The target is a DNA-binding transcriptional regulator of the ArsR family from Conexibacter.

Target sequence: MPSEPSDAIDARVVKALSHPTRRRILELLQERELASPVELANELAIPLGTVSYHVRRLDQLGFIELATRTQRRGAIEHHYRARAALDLPRRRRRRATGEGPAAIVREALDEAQGALARGGFDAVEARADARALLLDEEGCAQARALLRSFEQTVERIERRSRRRLARGADGSARDAVALVVLFGRDG

Starting minibinder sequence: MDYYVYTIKYLDDKYILLAVDEEDNPIAYGLVTNKEKVEEYKELFEEAIDNGEGDKIVDEDASFYRLEE

The two are predicted to dock like this:
Amino acid sequence: MPSEPSDAIDARVVKALSHPTRRRILELLQERELASPVELANELAIPLGTVSYHVRRLDQLGFIELATRTQRRGAIEHHYRARAALDLPRRRRRRATGEGPAAIVREALDEAQGALARGGFDAVEARADARALLLDEEGCAQARALLRSFEQTVERIERRSRRRLARGADGSARDAVALVVLFGRDG
Amino acid sequence: MDYYVYTIKYLDDKYILLAVDEEDNPIAYGLVTNKEKVEEYKELFEEAIDNGEGDKIVDEDASFYRLEE
């Protein structure tokens, strides 16, 4: 049973941001600094009652706090601010259990072999490069950081592309594989 | 199946990692109390999810948990 550093955080606190509306509210408060439930409801296009419920829950759990009251059109409005900070989510592709990187490479190589047989590398936009490297410790660290940056950039590109396709964007969807690997030649 | 990992700074030295699937169902969370190593623990958290690992104490600064349904 885990304990010690994690015992101070209530499971309800952790699970609170499982609800997408609460994440949207927190993100908007981070952007605006201050907002009332009415302002949040208008901007999110969500019924005021629904927003008010989620604001109350976030406040009770300490993710946001009442910051000030303002008078508007004869009514008092409560404005909240974020206490917690939520970063943009990082997409991860779930891998099969087992040898992790080796399984990923094996699958990608199988696909690349199929593509080669079908002339898939004959297209103008296809790119391929392979080079042997001699790297010291700093060079290895830099190379790994570059691969991470590549992965993050490709994920962002695909996410935006999927959004356009989901909106019915016309055009040629391309089913593609991007593969970049760094490995030791001695195993 | 893809999943998404949120990082939440809940208190100055207390971070929450939350993983959700494509349907926004929570699948795992992590508790991290070392703000200087958050990215490192996030990578370990992702590896634990990928490997199907259950609940565990990583060290004095981090613990990971699986969520049911």

Every structure and effect described here rests on a computed prediction of the interface, not on measurement.

## Design 1: K42D

K42D reverses the charge of Lys42 on the binder's helix, which rests against the similarly charged target Arg90. Computed binding goes down, and the starting design is retained. Asp42 forms a salt bridge with Arg90, but binder Glu39 loses its own, and binder Lys14 and Leu31 lose contact with target Ile9. The mutation seems to trade one bridge to Arg90 for another while unsettling packing elsewhere.

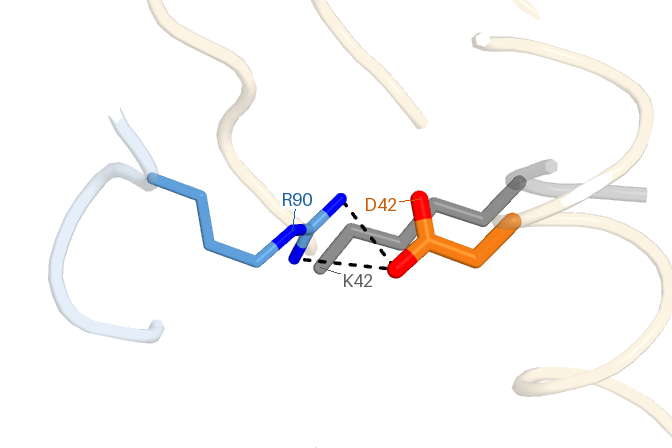
K42D beside target Arg90, with the old side chain in gray, the new one in orange and the target residue in blue. Throughout, dashed lines are the polar contacts of just the one model drawn; the text goes by what most predictions agree on, which may be fewer bonds.

## Design 2: Y4M

Y4M replaces Tyr4 on the binder's first strand, where it lies against target Arg91. The design is predicted to bind worse and is set aside. Met4 touches target Pro89 instead, and binder Asp50 gains a salt bridge with target Arg92. These contacts probably do not make up for leaving Arg91.

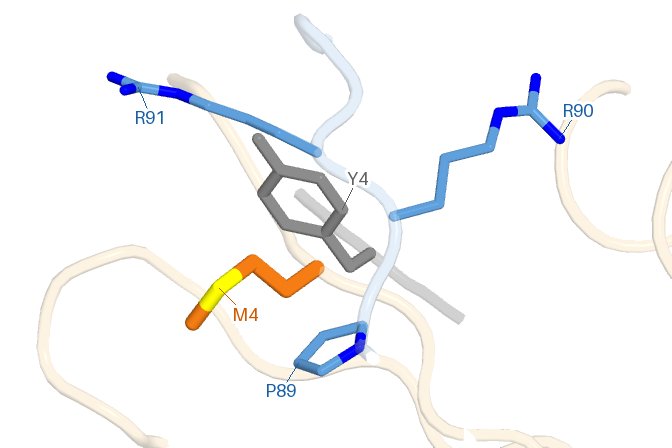
Y4M with target Pro89, Arg90 and Arg91.

## Design 3: Y6F and I27L

Y6F removes the hydroxyl from a first-strand ring that touches target Arg23, Leu86 and Pro89, while I27L alters a third-strand residue that grazes target Arg94. The pair is predicted to improve binding, and this becomes the best design so far. Both new residues keep the old contacts, which therefore neither explain the gain nor show which mutation supplies it.

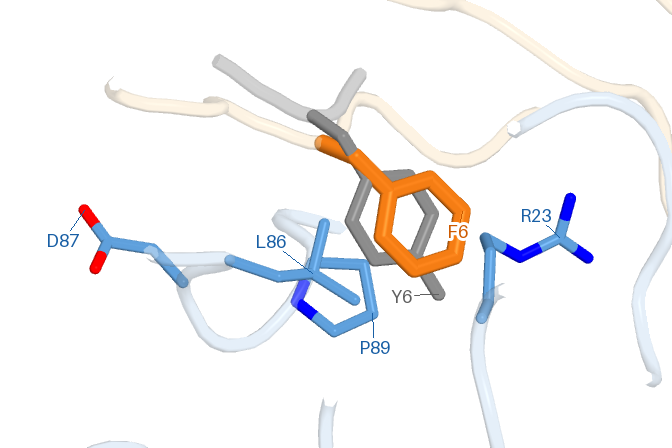
Y6F with target Arg23, Leu86, Asp87 and Pro89.

## Design 4: F6I

F6I puts a branched aliphatic side chain where binder Phe6 meets target Arg23, Leu86 and Pro89. This is expected to be a much weaker binder than the best design so far, so Phe6 stays. The complex is too uncertain for contacts to be assigned. A flat ring may fit between arginine and proline in a way that isoleucine cannot.

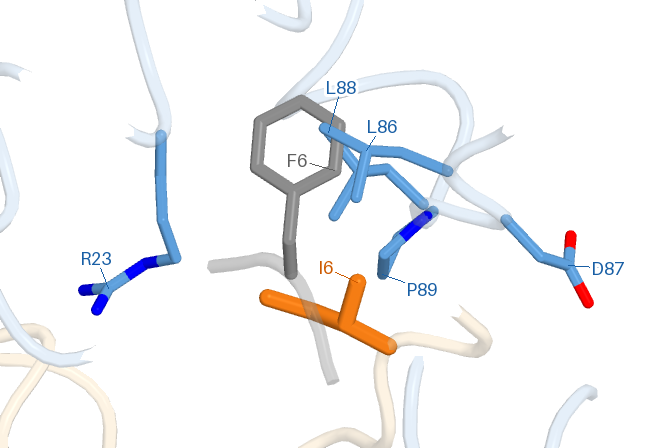
F6I with target Arg23 and Leu86 through Pro89.

## Design 5: F6L and E46M

F6L replaces the same ring with leucine, and E46M removes a helix glutamate that forms salt bridges with target Arg90 and Arg92. Computed binding drops sharply, and neither mutation is kept. Again the binder cannot be placed reliably. Loss of the ring would fit the F6I result, although the missing charge may also contribute.

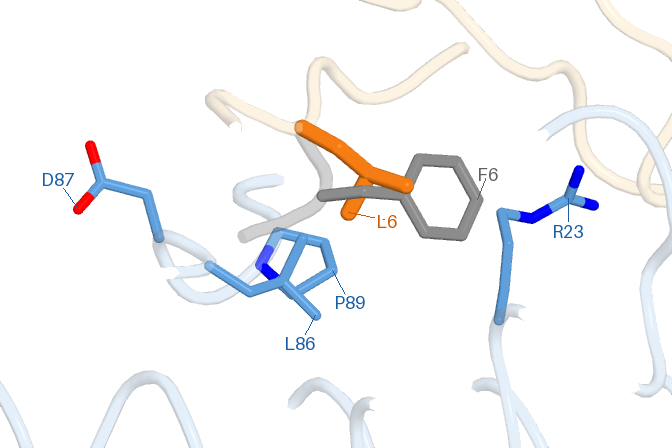
F6L with target Arg23, Leu86, Asp87 and Pro89.

## Design 6: I8F

I8F enlarges binder Ile8, a first-strand residue that sits against target Leu17 and Leu86. Predicted binding is essentially unchanged, and Ile8 is retained. Phe8 keeps both contacts and also reaches target Arg23 and Leu26, while binder Tyr10 loses touch with target Val13. This largely hydrophobic patch appears to have room for a ring without rewarding it.

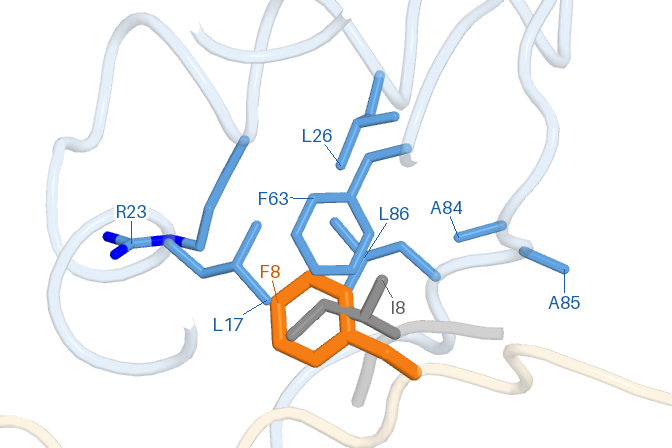
I8F with target residues including Leu17, Arg23, Leu26 and Leu86.

## Design 7: D24N

D24N neutralizes a binder loop residue that touches target Pro20 and forms a salt bridge with target Arg23. The design is predicted to bind better and becomes the best design so far. Asn24 stays against Pro20 and hydrogen-bonds to Arg23, while binder Ile16 and Leu18 gain contacts with target Ile9 and Val14, respectively. An amide is generally cheaper to shield from water than a carboxylate, which may outweigh the lost bridge.

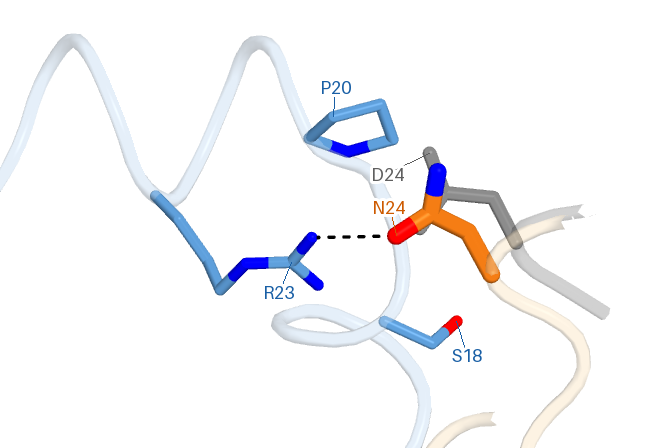
D24N with target Ser18, Pro20 and Arg23.

## Design 8: K9R and N24D

K9R changes a first-strand residue whose backbone pairs with target Ala85, and N24D restores the acid where binder Asn24 meets target Pro20 and Arg23. Together they are predicted to impair binding, and both are dropped. Arg9 keeps the backbone bond and Asp24 regains its salt bridge, but binder Lys14 and Leu18 lose their contacts with target Ile9 and Val14. Undoing D24N is a plausible cause, though this design does not separate the two mutations.

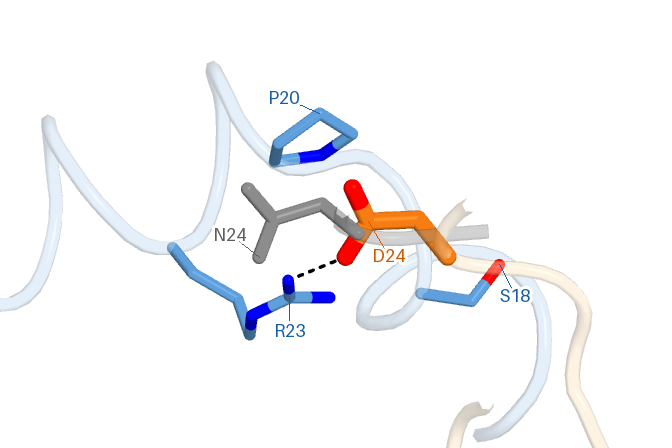
N24D with target Ser18, Pro20 and Arg23.

## Design 9: Y3R and E47T

Y3R replaces binder Tyr3, which pairs with the backbone of target Arg92 and lies against Arg92, Arg93 and Arg94. E47T changes a helix residue in marginal contact with target Arg148. A far weaker binder is expected, and the best design so far stands. Neither new residue holds a steady contact, and binder Met1 loses its backbone bond to Arg94. Swapping a ring for a positive charge among arginines probably loosens this end of the strand, although E47T cannot be ruled out.

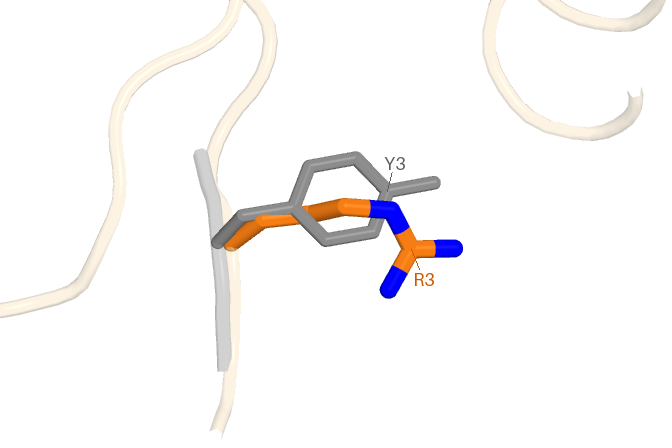
Y3R, with the old binder laid onto the new pose and no target residue near enough to draw.

## Design 10: M1E and V5W

M1E and V5W alter first-strand residues that hydrogen-bond to the backbones of target Arg94 and Arg90, respectively. Computed binding stays about level, and neither is carried forward. Trp5 keeps its backbone bond and adds packing against Arg90, whereas Glu1 only brushes Arg94. A gain and a loss may cancel, or both mutations may matter little.

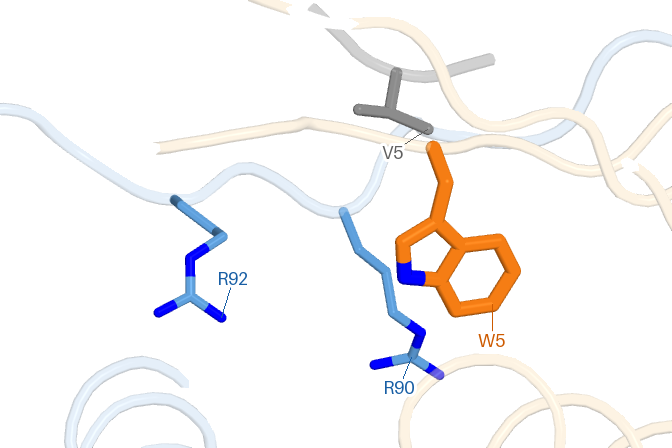
V5W with target Arg90 and Arg92.

## Design 11: Y4D and D50E

Y4D puts an acid in place of binder Tyr4, which now touches target Pro89 and Arg91. D50E lengthens a helix residue that forms a salt bridge with target Arg92. The result is expected to be a stronger binder and becomes the best design so far. Asp4 stays against Pro89 and forms a salt bridge with Arg91, Glu50 keeps the bridge to Arg92, and binder Asp2 adds one to target Arg93. Better charge pairing along this arginine run is the likely reason, but neither mutation can be credited alone.

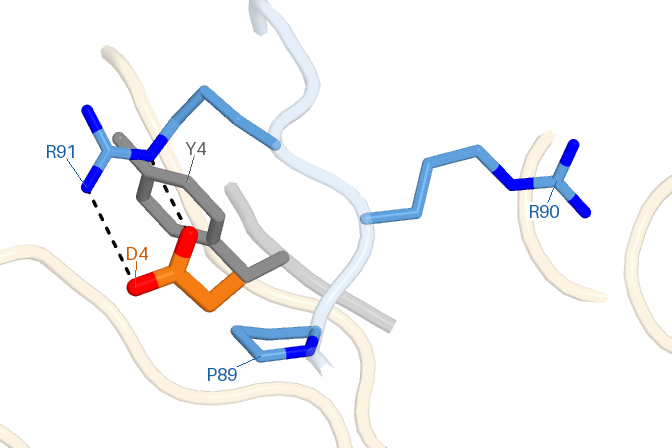
Y4D with target Pro89, Arg90 and Arg91.

## Design 12: Y3Q

Y3Q substitutes a neutral amide for the binder ring that lies against target Arg92, Arg93 and Arg94. Computed binding falls steeply, so Tyr3 is kept. The binder shifts, leaving Gln3 in faint contact with target Arg159, while binder Met1 and Asp2 lose their hold on target Arg94 and Arg91. Since glutamine adds no charge, the ring itself appears to anchor this end of the strand.

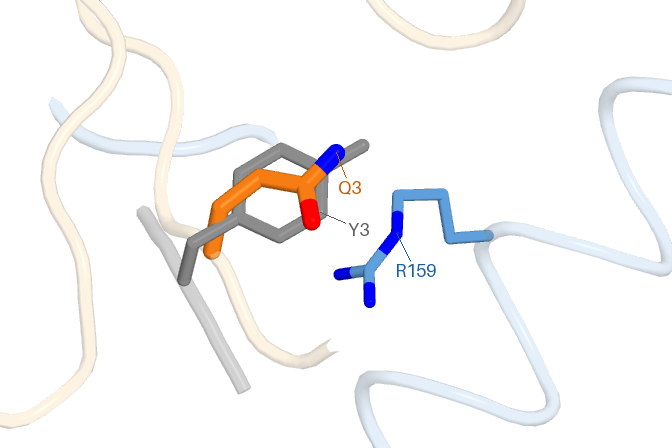
Y3Q with target Arg159, the old binder laid onto the new pose.

## Design 13: M1Y and D2K

M1Y adds a ring where the binder's backbone pairs with target Arg94, and D2K reverses the charge that bridges target Arg91 and Arg93. This design is predicted to bind worse and is not adopted. Tyr1 keeps the backbone bond and adds packing and another hydrogen bond to Arg94, but Lys2 loses both bridges and sits close to Arg91. That charge penalty probably exceeds anything Tyr1 contributes.

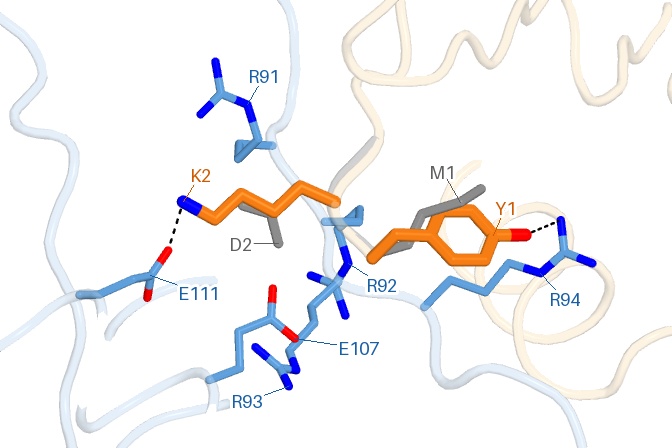
M1Y and D2K with target Arg91 through Arg94, Glu107 and Glu111, the old binder laid onto the new pose.

## Design 14: N24K

N24K places a long, positive side chain where binder Asn24 touches target Pro20 and hydrogen-bonds to target Arg23. The mutation is predicted to impair binding severely, and Asn24 remains. Lys24 still meets Pro20 but makes no bond to Arg23, and binder Tyr29 loses its hydrogen bond to the backbone of target Ala11. Repulsion from Arg23 may add to these losses.

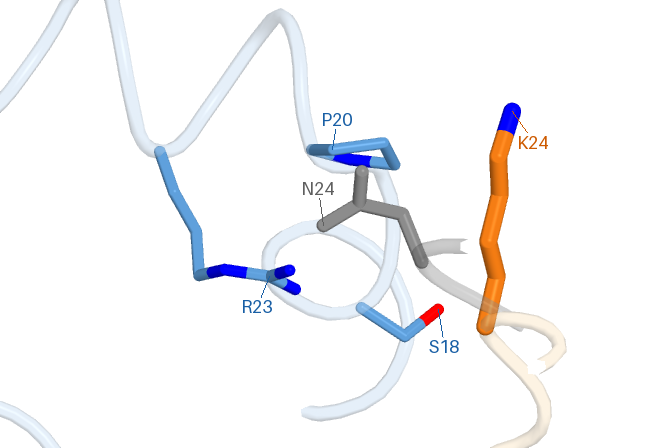
N24K with target Ser18, Pro20 and Arg23.

## Design 15: Y3S

Y3S swaps the binder ring along target Arg92 through Arg94 for a small hydroxyl side chain. The design is predicted to bind much worse and is discarded. The binder moves, Ser3 only skims target Arg91, and binder positions 1, 3 and 5 lose their backbone bonds to the target. A hydroxyl alone apparently cannot replace the broad surface of tyrosine.

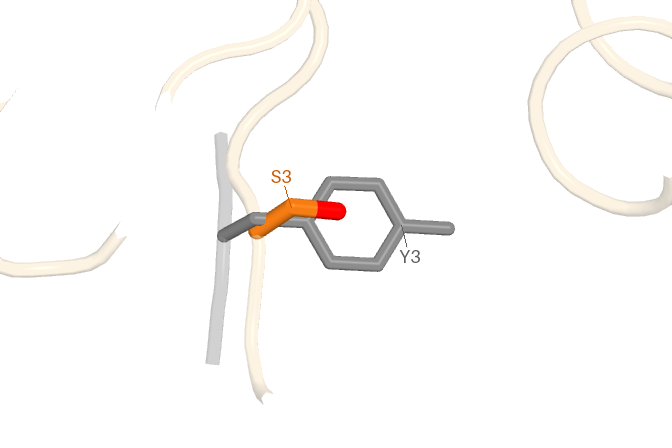
Y3S, with the old binder laid onto the new pose and no target residue near enough to draw.

## Design 16: D2Q and L27E

D2Q neutralizes the binder aspartate that bridges target Arg91 and Arg93, while L27E puts an acid where binder Leu27 lightly touches target Arg94. Computed binding goes down, and neither mutation is kept. Gln2 retains packing on Arg91 but has one hydrogen bond to it in place of two salt bridges. Glu27 bridges to Arg94 as binder Glu68 loses that partner, suggesting a net loss of charge pairing.

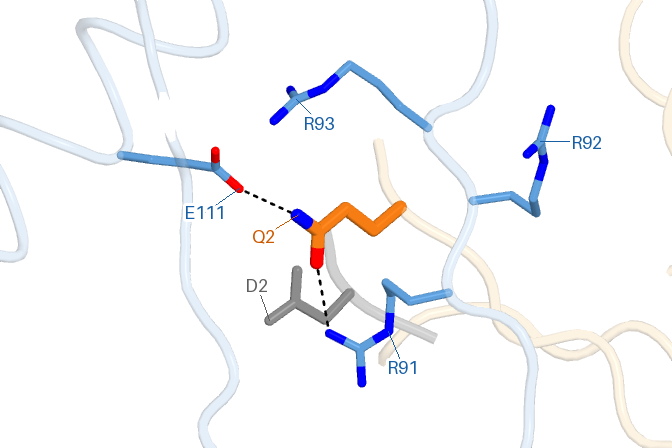
D2Q with target Arg91, Arg92, Arg93 and Glu111.

## Design 17: N24D

N24D, now on its own, replaces the binder amide that contacts target Pro20 and Arg23. A weaker binder is expected, so Asn24 stays. Asp24 keeps the Pro20 contact and forms a salt bridge with Arg23, with no contact changes elsewhere. The result mirrors D24N and supports the inference that a charge here costs more than the bridge returns.

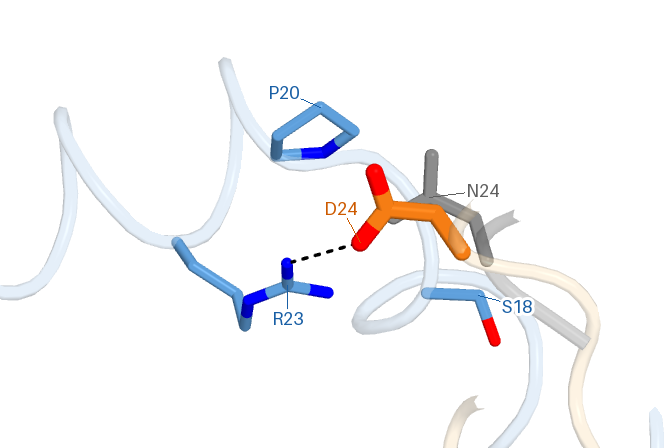
N24D with target Ser18, Pro20 and Arg23.

## The final design and what the target favors

The best design overall is Design 11, which carries Y4D, Y6F, D24N, I27L and D50E and is predicted to bind far better than the starting design.

Final sequence: MDYDVFTIKYLDDKYILLAVDEENNPLAYGLVTNKEKVEEYKELFEEAIENGEGDKIVDEDASFYRLEE

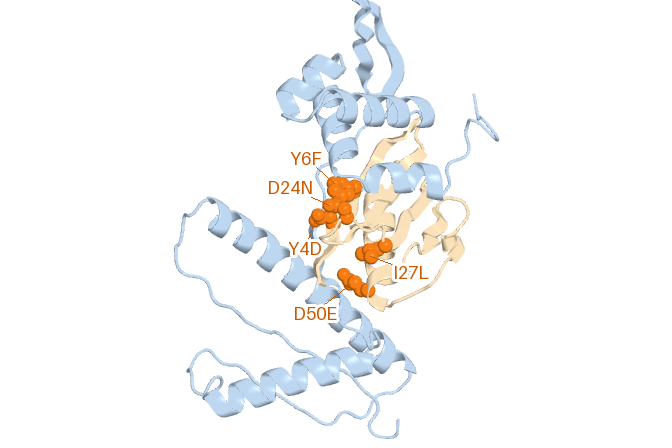
The whole final complex, with the target in pale blue, the binder in pale orange and side chains that differ from the start as orange spheres.

The predictions favor a binder strand that pairs, through the backbone of positions 1, 3, 5, 7 and 9, with the target segment from Ala85 to Arg94. Two aromatic side chains appear to secure it: Tyr3 against target Arg92 through Arg94, and Phe6 among target Arg23, Leu86 and Pro89. Every design lacking either ring shows a large drop in computed binding.

Around the target's Arg90 to Arg94 run, the predictions favor acids, supplied by binder Asp2 and Asp4 and backed by Glu39, Glu46, Glu50 and Glu68. Binder Ile8, Ile16 and Leu18 cover the hydrophobic surface around target Val14 and Leu17, with phenylalanine tolerated at position 8. At binder position 24, beside target Pro20 and Arg23, neutral asparagine is preferred to aspartate and especially to lysine.

The predictions argue against removing either ring or giving up the acid at binder position 2. They also give no support to adding an acid that merely takes over a target arginine from another binder residue.